# Tuning a nanobody against a ChrR-like cupin

The target was a ChrR-like cupin domain-containing protein from unclassified Candidatus Rokubacteria: MTDTPPSLFVDVAGRPWQERRPGIHWKVLWEEGDRRAVLMRYAPGAAIPRHRHLGDEQIFVLEGSVTDDTGTCTRGNYARRPPGCVHAVVSPGGALVLAIMTGGTEPVETVARDARHR

The starting binder was a 122-residue nanobody: QVQLQESGGGLVQAGGSLRLSCAASGTISRPAASGWYRQAPGKEREFVATIDRNGQTEYADSVKGRFTISRDNAKNTVYLQMNSLKPEDTAVYYCAVFFIGGHPSGSPDTYWGQGTQVTVSS

Modelled complex:
């Protein structure tokens, strides 16, 4: 007799949206220790301030797009935030994003002024 | 303090064209993204178009193929060329700029313009 963990099936529509910050909601699909998968919804113009990823984050964009200071990930595309990645994110048109992450993030204080001081 | 001023709105017949401009003053840094939004009376503000620092653009489905966003970095100005206008495009158009990762301490991440009216008659 082999005792293997079964597949996890999640009724995503049945999960409530939880507000994470103004204009950003998520549903936790599963969570195990410091690992989790979430469905994130960005309202148009919603943003996440500068933060450092403590572990790996992988995202797949289901609808819309997300933009950081180096580029934009659009619908049907993938982005990876490796441990130590520092960025801020905005979704000008809104987005629905599947994110799989290990660890968390920590805020990073922005000390730069206009471009002349960076 | 960043200020945004939209211009180029007005009254146009269906099938016509307009070009909106959004000039930014009060900063020399470039935003991570700039965009256009619109709001018709009694409706929620909706996304129209965006352009990021690398020139990557996105459009709402309702305007794809008819509207083009572009940018002149030397003038700190973002444009929206609107062709094949329809009465459903009637709204106040707002520009926004998103300063993520490079703005002065205590300043907002996002700035909005005052809006410019676009009216498309049938």
């Amino acid at each position: 007799m082999t005792d293997t963990p079964p597949s996890l099936f999640v009724d995503v529509a049945g999960r409530p949206w939880q507000e994470r910050r103004p204009g950003i909601h998520w549903k936790v699909l599963w969570e195990e220790g410091d690992r989790r998968a979430v469905l994130m919804r960005y309202a148009p113009g919603a943003a996440i301030p500068r933060h450092r990823h403590l572990g790996d984050e992988q995202i797949f964009v289901l609808e819309g797009s997300v933009t950081d200071d180096t580029g934009t990930c659009t619908r049907g595309n993938y982005a990876r935030r490796p441990p130590g990645c520092v960025h801020a994110v905005v979704s000008p048109g809104g987005a629905l994003v599947l994110a799989i992450m290990t660890g968390g993030t920590e805020p990073v204080e922005t000390v730069a002024r206009d471009a002349r001081h960076r | 303090q960043v200020q945004l001023q939209e211009s180029g709105g007005g009254l146009v017949q269906a099938g016509g064209s307009l070009r909106l401009s959004c000039a930014a003053s009060g900063t020399i840094s470039r935003p991570a993204a700039s965009g256009w939004y619109r709001q018709a009376p009694g409706k929620e503000r909706e996304f129209v178009a965006t352009i990021d620092r690398n020139g990557q653009t996105e459009y709402a489905d309702s305007v794809k193929g008819r509207f083009t966003i572009s940018r002149d970095n030397a003038k700190n100005t973002v444009y929206l060329q609107m062709n094949s206008l329809k009465p459903e495009d009637t709204a106040v158009y707002y520009c926004a700029v998103f300063f993520i990762g490079g703005h002065p301490s205590g300043s907002p991440d996002t700035y909005w313009g005052q809006g410019t009216q676009v009216t498309v008659s049938s």

The site comprised the target's strands and loops around Gly45 to Arg50, Gly64 to Thr74 and Ala88 to Gly93, with a loop near Thr110 alongside. At the start, binder Tyr37, Phe47 and Thr50 gathered around target Pro92. The binder's CDR2 loop hydrogen-bonded to target Thr70 and Thr72, while its CDR3 covered target Val90.

Structures and binding changes alike were computed, not measured. Residues are numbered sequentially along each chain, and each mutant was compared with the incumbent, the best design up to that point.

## 1. F98Y

In the model, F98Y rendered the binder less sticky toward the target. Tyrosine at this CDR3 position still rested against target Gly45, Val90 and Pro92, but the binder shifted. Its Gly106 and Pro108 found new contacts, while its Ile100 left target Val89 and Val90. The added hydroxyl may have suited this nonpolar patch poorly.

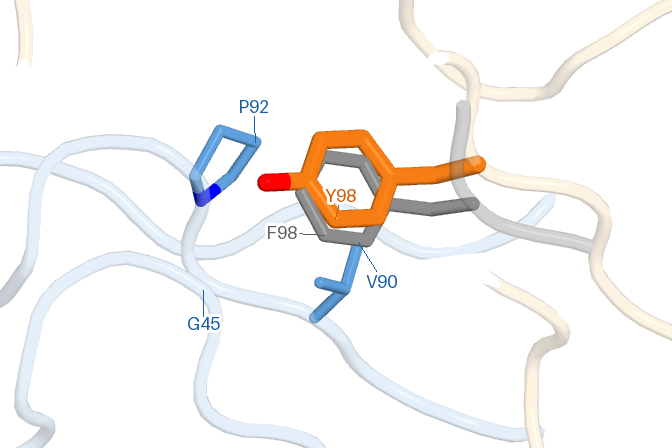
F98Y beside target Gly45, Val90 and Pro92, with the old side chain gray, the new one orange and target residues blue. Only one of the repeated predictions is pictured each time, with dashes for its possible hydrogen bonds; the discussion ignores those that don't recur across predictions.

## 2. A32T

A32T was predicted to make the binder more potent at binding the target. In CDR1, alanine had only grazed target Thr67 and Asp68. Threonine settled against target Asp68 and Asp69 and hydrogen-bonded to the latter, a natural role for a hydroxyl beside an acidic loop. As the pose adjusted, binder Arg53 gained a salt bridge to target Asp69, though binder Ile100 left target Asp68. This mutant became the incumbent.

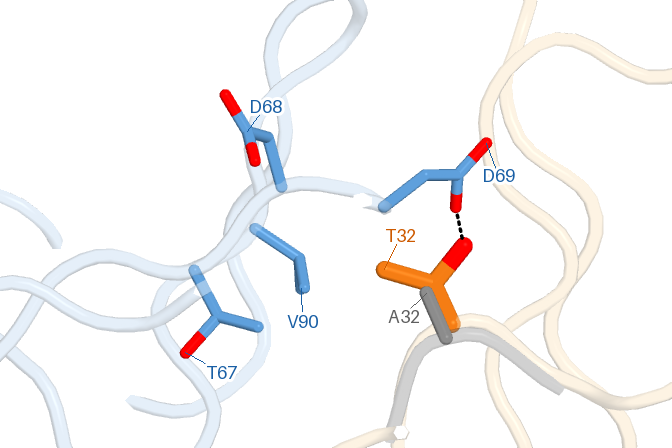
A32T beside target Thr67, Asp68, Asp69 and Val90.

## 3. F98Y with Thr32 in place

On the new incumbent, F98Y was modelled as a severe impairment. Phenylalanine had lain against target Gly45, Val90 and Pro92, whereas the mutant could not be placed reliably. This again suggested a patch with little tolerance for the hydroxyl.

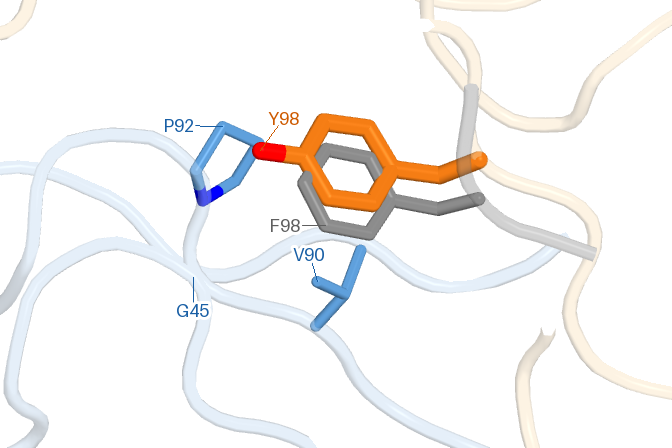
F98Y with target Gly45, Val90 and Pro92.

## 4. I100L, G101T and Y111L

Predicted affinity with I100L, G101T and Y111L was essentially unaltered. Despite a shift in pose, binder Leu100 kept isoleucine's contacts with target Ala88, Val89 and Val90, as a similar hydrophobic residue might. Binder position 101 traded faint contact with target Arg50 and Ala88 for a brush with Asp69, and binder position 111 remained unengaged. The incumbent stayed.

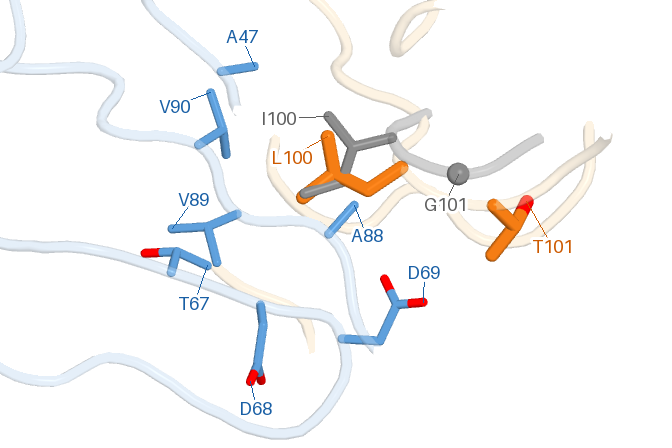
I100L and G101T near target Asp69, Ala88, Val89 and Val90.

## 5. G102R

For G102R, the model returned greatly impaired binding. The CDR3 glycine had skimmed target Thr110, whereas arginine brought a positive charge close to target Arg113. Repulsion was a plausible cause, and binder Arg53 also lost its close fit against target Asp69.

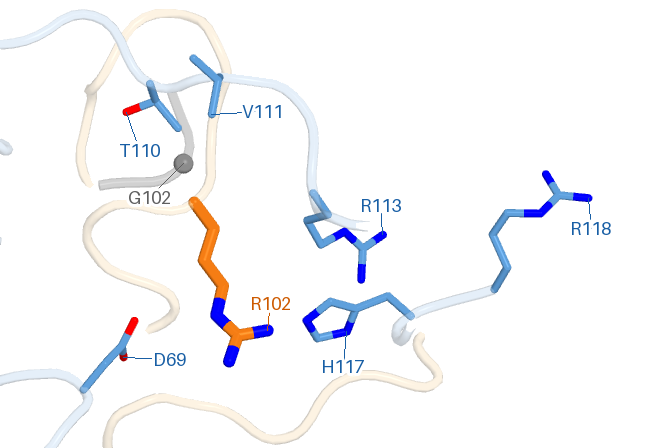
G102R near target Asp69, Thr110 and Arg113.

## 6. T32Q, Q56Y and H103N

Together, T32Q, Q56Y and H103N amounted to a large predicted setback. The longer Gln32 of the binder lost threonine's snug fit and hydrogen bond at target Asp69. Binder Arg53 lost its salt bridge, and binder Asp52 its bond to the target Thr72 backbone. Binder Tyr56 extended from target Thr72 to Thr74, while binder position 103 stayed marginal. Disruption at the acidic loop was a likely contributor, though no mutation was isolated.

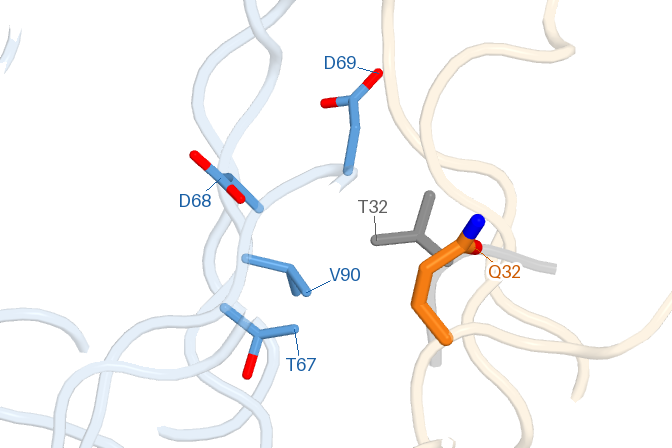
T32Q beside target Thr67, Asp68 and Asp69.

## 7. I28T

I28T left the modelled binder about as sticky as before. Neither side chain at this CDR1 position engaged the target consistently, which probably explained the indifference. The mutation was not kept.

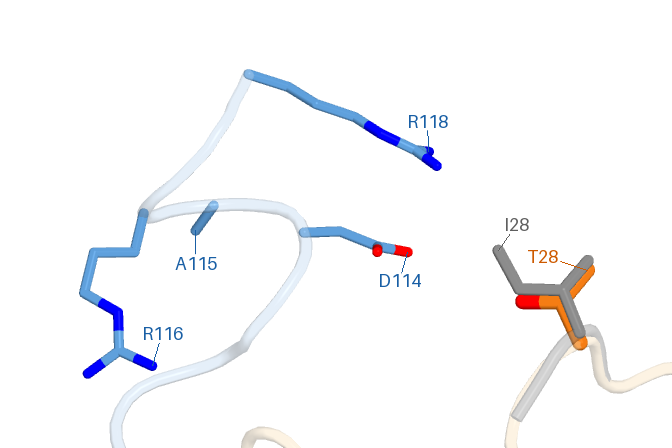
I28T with target Asp114, Ala115, Arg116 and Arg118.

## 8. T50W and G102A

T50W with G102A was expected to bind less potently than the incumbent. In CDR2, tryptophan retained target Pro92 and added Thr72, while binder Ala102 lost glycine's faint contact with target Thr110. Binder Glu58 gained a hydrogen bond to target Ser65, but binder Thr32 loosened from the acidic loop and binder Asp52 lost its bond to the target Thr72 backbone. The bulky ring may have displaced more useful contacts.

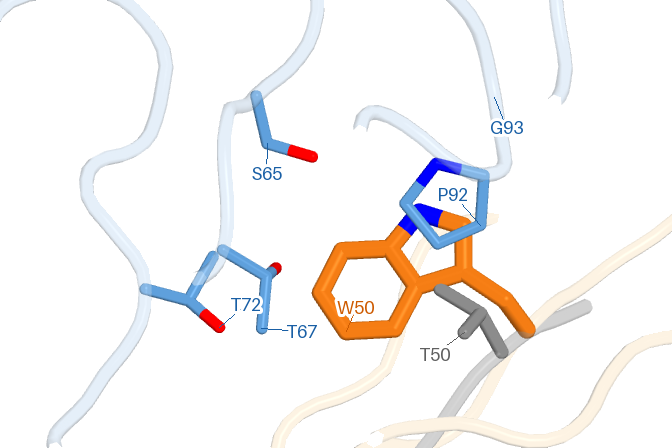
T50W among target Ser65, Thr67, Thr72 and Pro92.

## 9. A33R, D52S and F98L

The prediction for A33R, D52S and F98L was a severe impairment. In the incumbent, binder Ala33 sat at the edge of target Thr67 and Pro92, binder Asp52 hydrogen-bonded to target Thr72, and binder Phe98 covered the nonpolar patch. The mutant had no dependable placement, so crowding, lost bonds and the missing ring could not be told apart as causes.

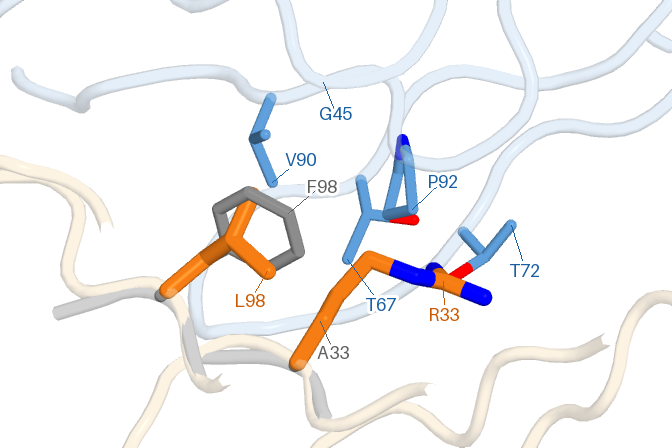
F98L and A33R laid onto the incumbent's pose, near target Thr67, Val90 and Pro92.

## 10. I100T, G106K and Y111S

Computed affinity with I100T, G106K and Y111S was compromised. The pose moved, and binder Thr100 held target Ala88 and Val90 but gave up Val89. Binder position 106 still only brushed target Pro49, and binder position 111 stayed free. A smaller, more polar residue on the hydrophobic strand may have cost more than a new hydrogen bond from binder Gly102 to target Thr110 repaid.

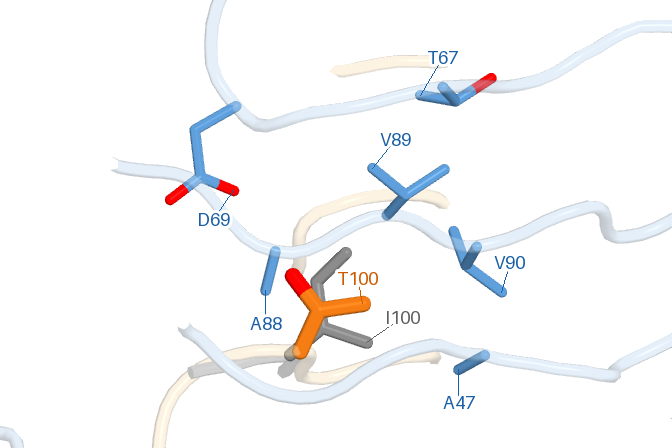
I100T beside target Ala88, Val89 and Val90.

## 11. F98Y and H103D

The model reported sharply impaired binding for F98Y with H103D. Binder Tyr98 kept phenylalanine's partners, and binder Asp103 grazed target Thr110 as histidine had, so the contacts did not explain the loss. F98Y alone, however, had already caused a large drop on this incumbent.

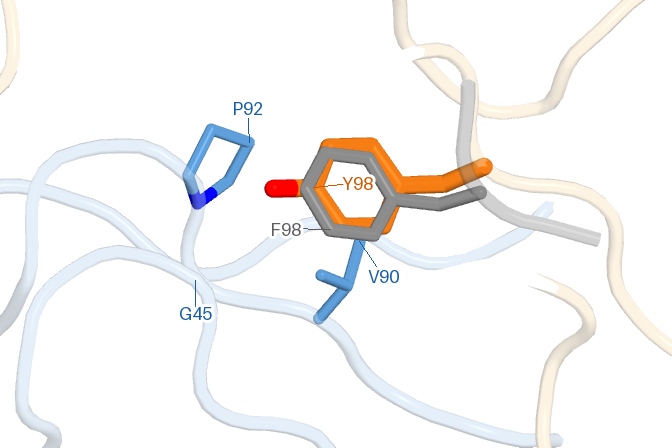
F98Y against target Gly45, Val90 and Pro92.

## 12. Q56R

Q56R was a major computed setback. Arginine in CDR2 kept glutamine's contact with target Thr72 and reached Thr74, while binder Glu58 bonded to target Ser65. However, binder Thr32 lost its hold on target Asp68 and Asp69, hydrogen bond included. Accommodating the long side chain apparently came at the expense of the acidic loop.

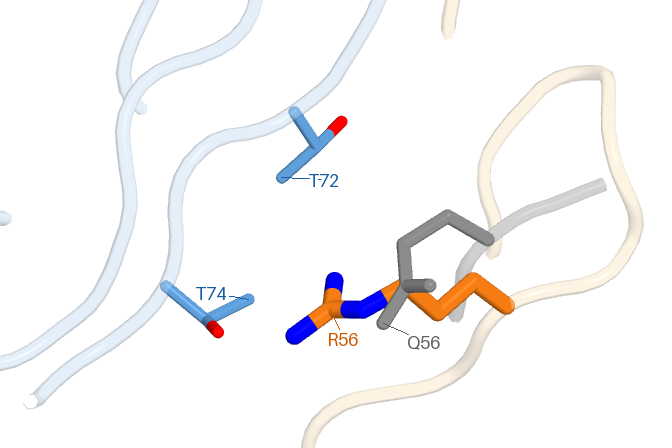
Q56R beside target Thr72 and Thr74.

## 13. E58F and P108N

E58F and P108N rendered the binder far less sticky in the prediction. Binder Glu58 had leaned on target Ser65, and binder Pro108 on target Ala47. No trustworthy arrangement emerged for the mutant. An aromatic ring at a polar spot, or the loss of proline's rigidity in CDR3, could have been responsible.

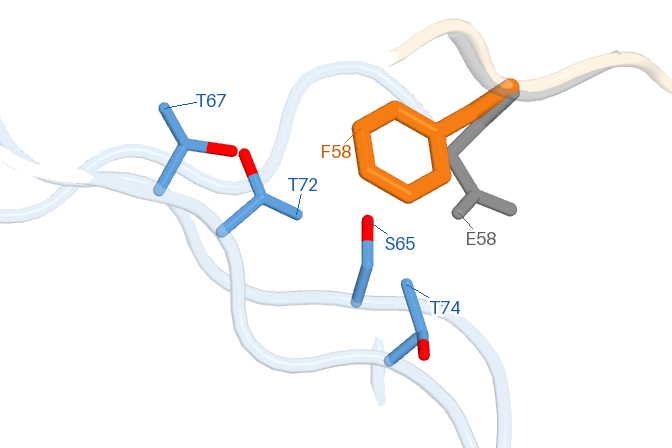
E58F laid onto the incumbent's pose, near target Ser65, Thr67, Thr72 and Thr74.

## 14. Q56V, G102R and S105P

Q56V, G102R and S105P were predicted to make binding more potent. The binder's compact Val56 stayed on target Thr72, and its Pro105 came within light touch of target Thr110, where serine had made no lasting contact. Binder Arg102 now lay against target Arg113, still a like charge, but formed a salt bridge with target Asp69.

Since G102R alone had fared badly, its companions evidently mattered. Proline may have shaped CDR3 so that arginine could reach the acid, although this was not tested separately. All three mutations passed into the new incumbent.

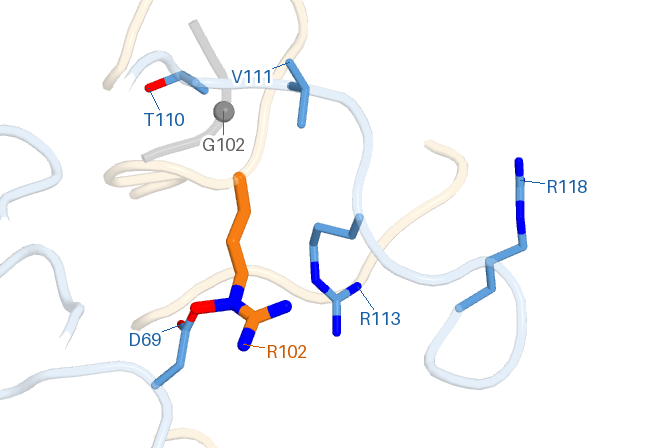
G102R with target Asp69, Thr110 and Arg113.

## 15. A33S and T50G

A33S with T50G came out of the model as a severe impairment. Binder Thr50 had rested on target Pro92, with binder Ala33 just in reach of it, and the mutant could not be positioned with confidence. Removing one side chain and making the other polar may have spoiled the cradle around that proline.

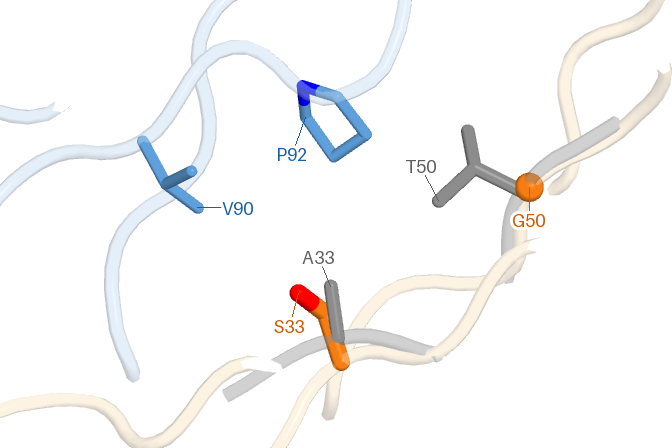
A33S and T50G laid onto the incumbent's pose, beside target Val90 and Pro92.

## 16. R30I and E58D

Predicted affinity with R30I and E58D was improved. Binder Glu58 had been only loosely near target Ser65 and Thr74, whereas the shorter aspartate hydrogen-bonded to Ser65. Binder position 30, in CDR1, made no stable contact in either form. The new bond offered the most visible explanation, but the credit belonged to the pair, and both joined the incumbent.

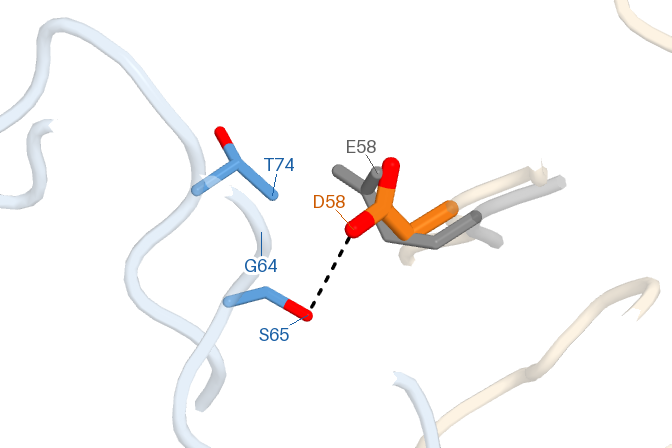
E58D beside target Gly64, Ser65 and Thr74.

## 17. I28T and S29E

For I28T with S29E, the model gave roughly unaltered binding. Binder position 28 remained unengaged, while binder Glu29 replaced serine's glancing contact at target Ala115 with a salt bridge to target Arg113. Exposed charge pairs compete with water, which may be why this one brought no clear benefit. Neither mutation was kept.

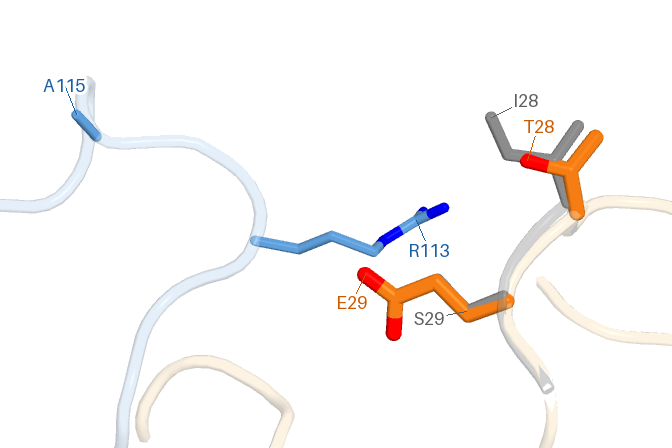
S29E and I28T with target Arg113 and Ala115.

## 18. G101P

G101P was a predicted setback. The CDR3 glycine had lightly touched target Arg50, Ala88, Thr110 and Val111. Proline's backbone accepted a hydrogen bond from target Arg50, and the pose changed. Binder Asp58 and Ile100 gained contacts, but binder Thr32 eased off target Asp68 and binder Arg102 off target Asp69. Stiffening the loop here may have forced a poorer fit.

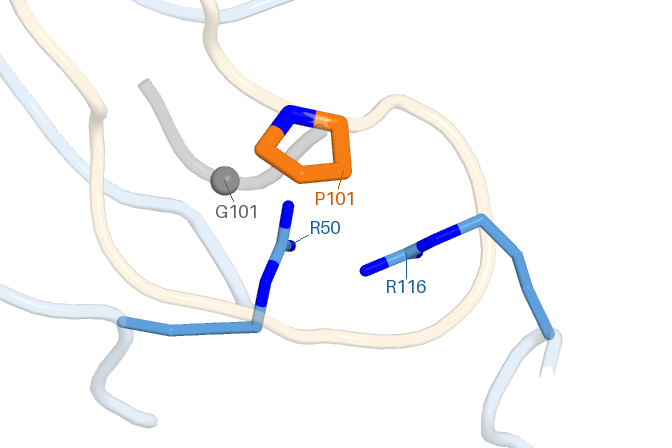
G101P with target Arg50 and Arg116, the old binder laid onto the new pose.

## 19. A33L

A33L made the modelled binder far less sticky. Alanine in CDR1 had scarcely reached target Thr67, Val90 and Pro92, whereas leucine pressed on Thr67 and Pro92. The binder moved, and although its Ile100 gained contacts, its Thr32, Phe98 and Arg102 lost packing against target Asp68, Gly45 and Asp69, respectively. Leucine probably acted as a wedge.

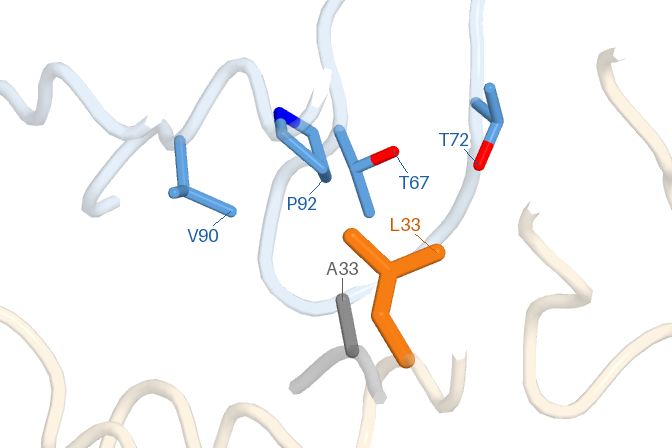
A33L among target Thr67, Thr72, Val90 and Pro92.

## The final design and what the target favored

The best design was mutant 16, carrying R30I, A32T, Q56V, E58D, G102R and S105P. It was predicted to bind far better than the starting nanobody, with a confidently modelled interface.

Its sequence was: QVQLQESGGGLVQAGGSLRLSCAASGTISIPTASGWYRQAPGKEREFVATIDRNGVTDYADSVKGRFTISRDNAKNTVYLQMNSLKPEDTAVYYCAVFFIGRHPPGSPDTYWGQGTQVTVSS

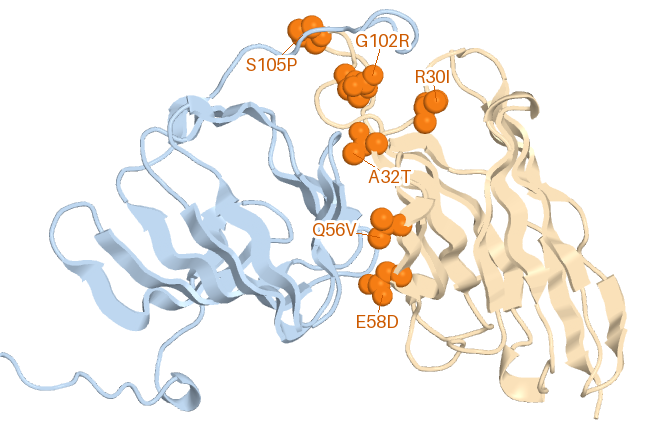
The final complex, with the target pale blue, the binder pale orange and side chains that differ from the start as orange spheres.

The predictions favored a close, largely nonpolar fit around target Pro92 and Val90. Binder Phe47, Thr50 and Phe98 enclosed the proline, binder Tyr37 hydrogen-bonded to its backbone, and binder Ile100 covered target Ala47, Ala88 and Val90. Leucine also appeared acceptable at binder position 100.

Beside this core, they favored short polar side chains on the binder: Thr32 bonded to target Asp69, Asp52 to target Thr72, Asn54 to the target Thr70 backbone, and Asp58 to target Ser65. Binder Arg53 and Arg102 supplied positive charge at target Asp69, although Arg102 was favored only when it arrived with Val56 and Pro105.

On the binder, the predictions argued against tyrosine at 98, proline at 101, bulk at 33 and long side chains at 56. Combined mutants also cast doubt on glutamine at 32 and on tryptophan or glycine at 50. Above all, they favored preserving the fit at target Asp68, Asp69 and Pro92 over adding contacts elsewhere.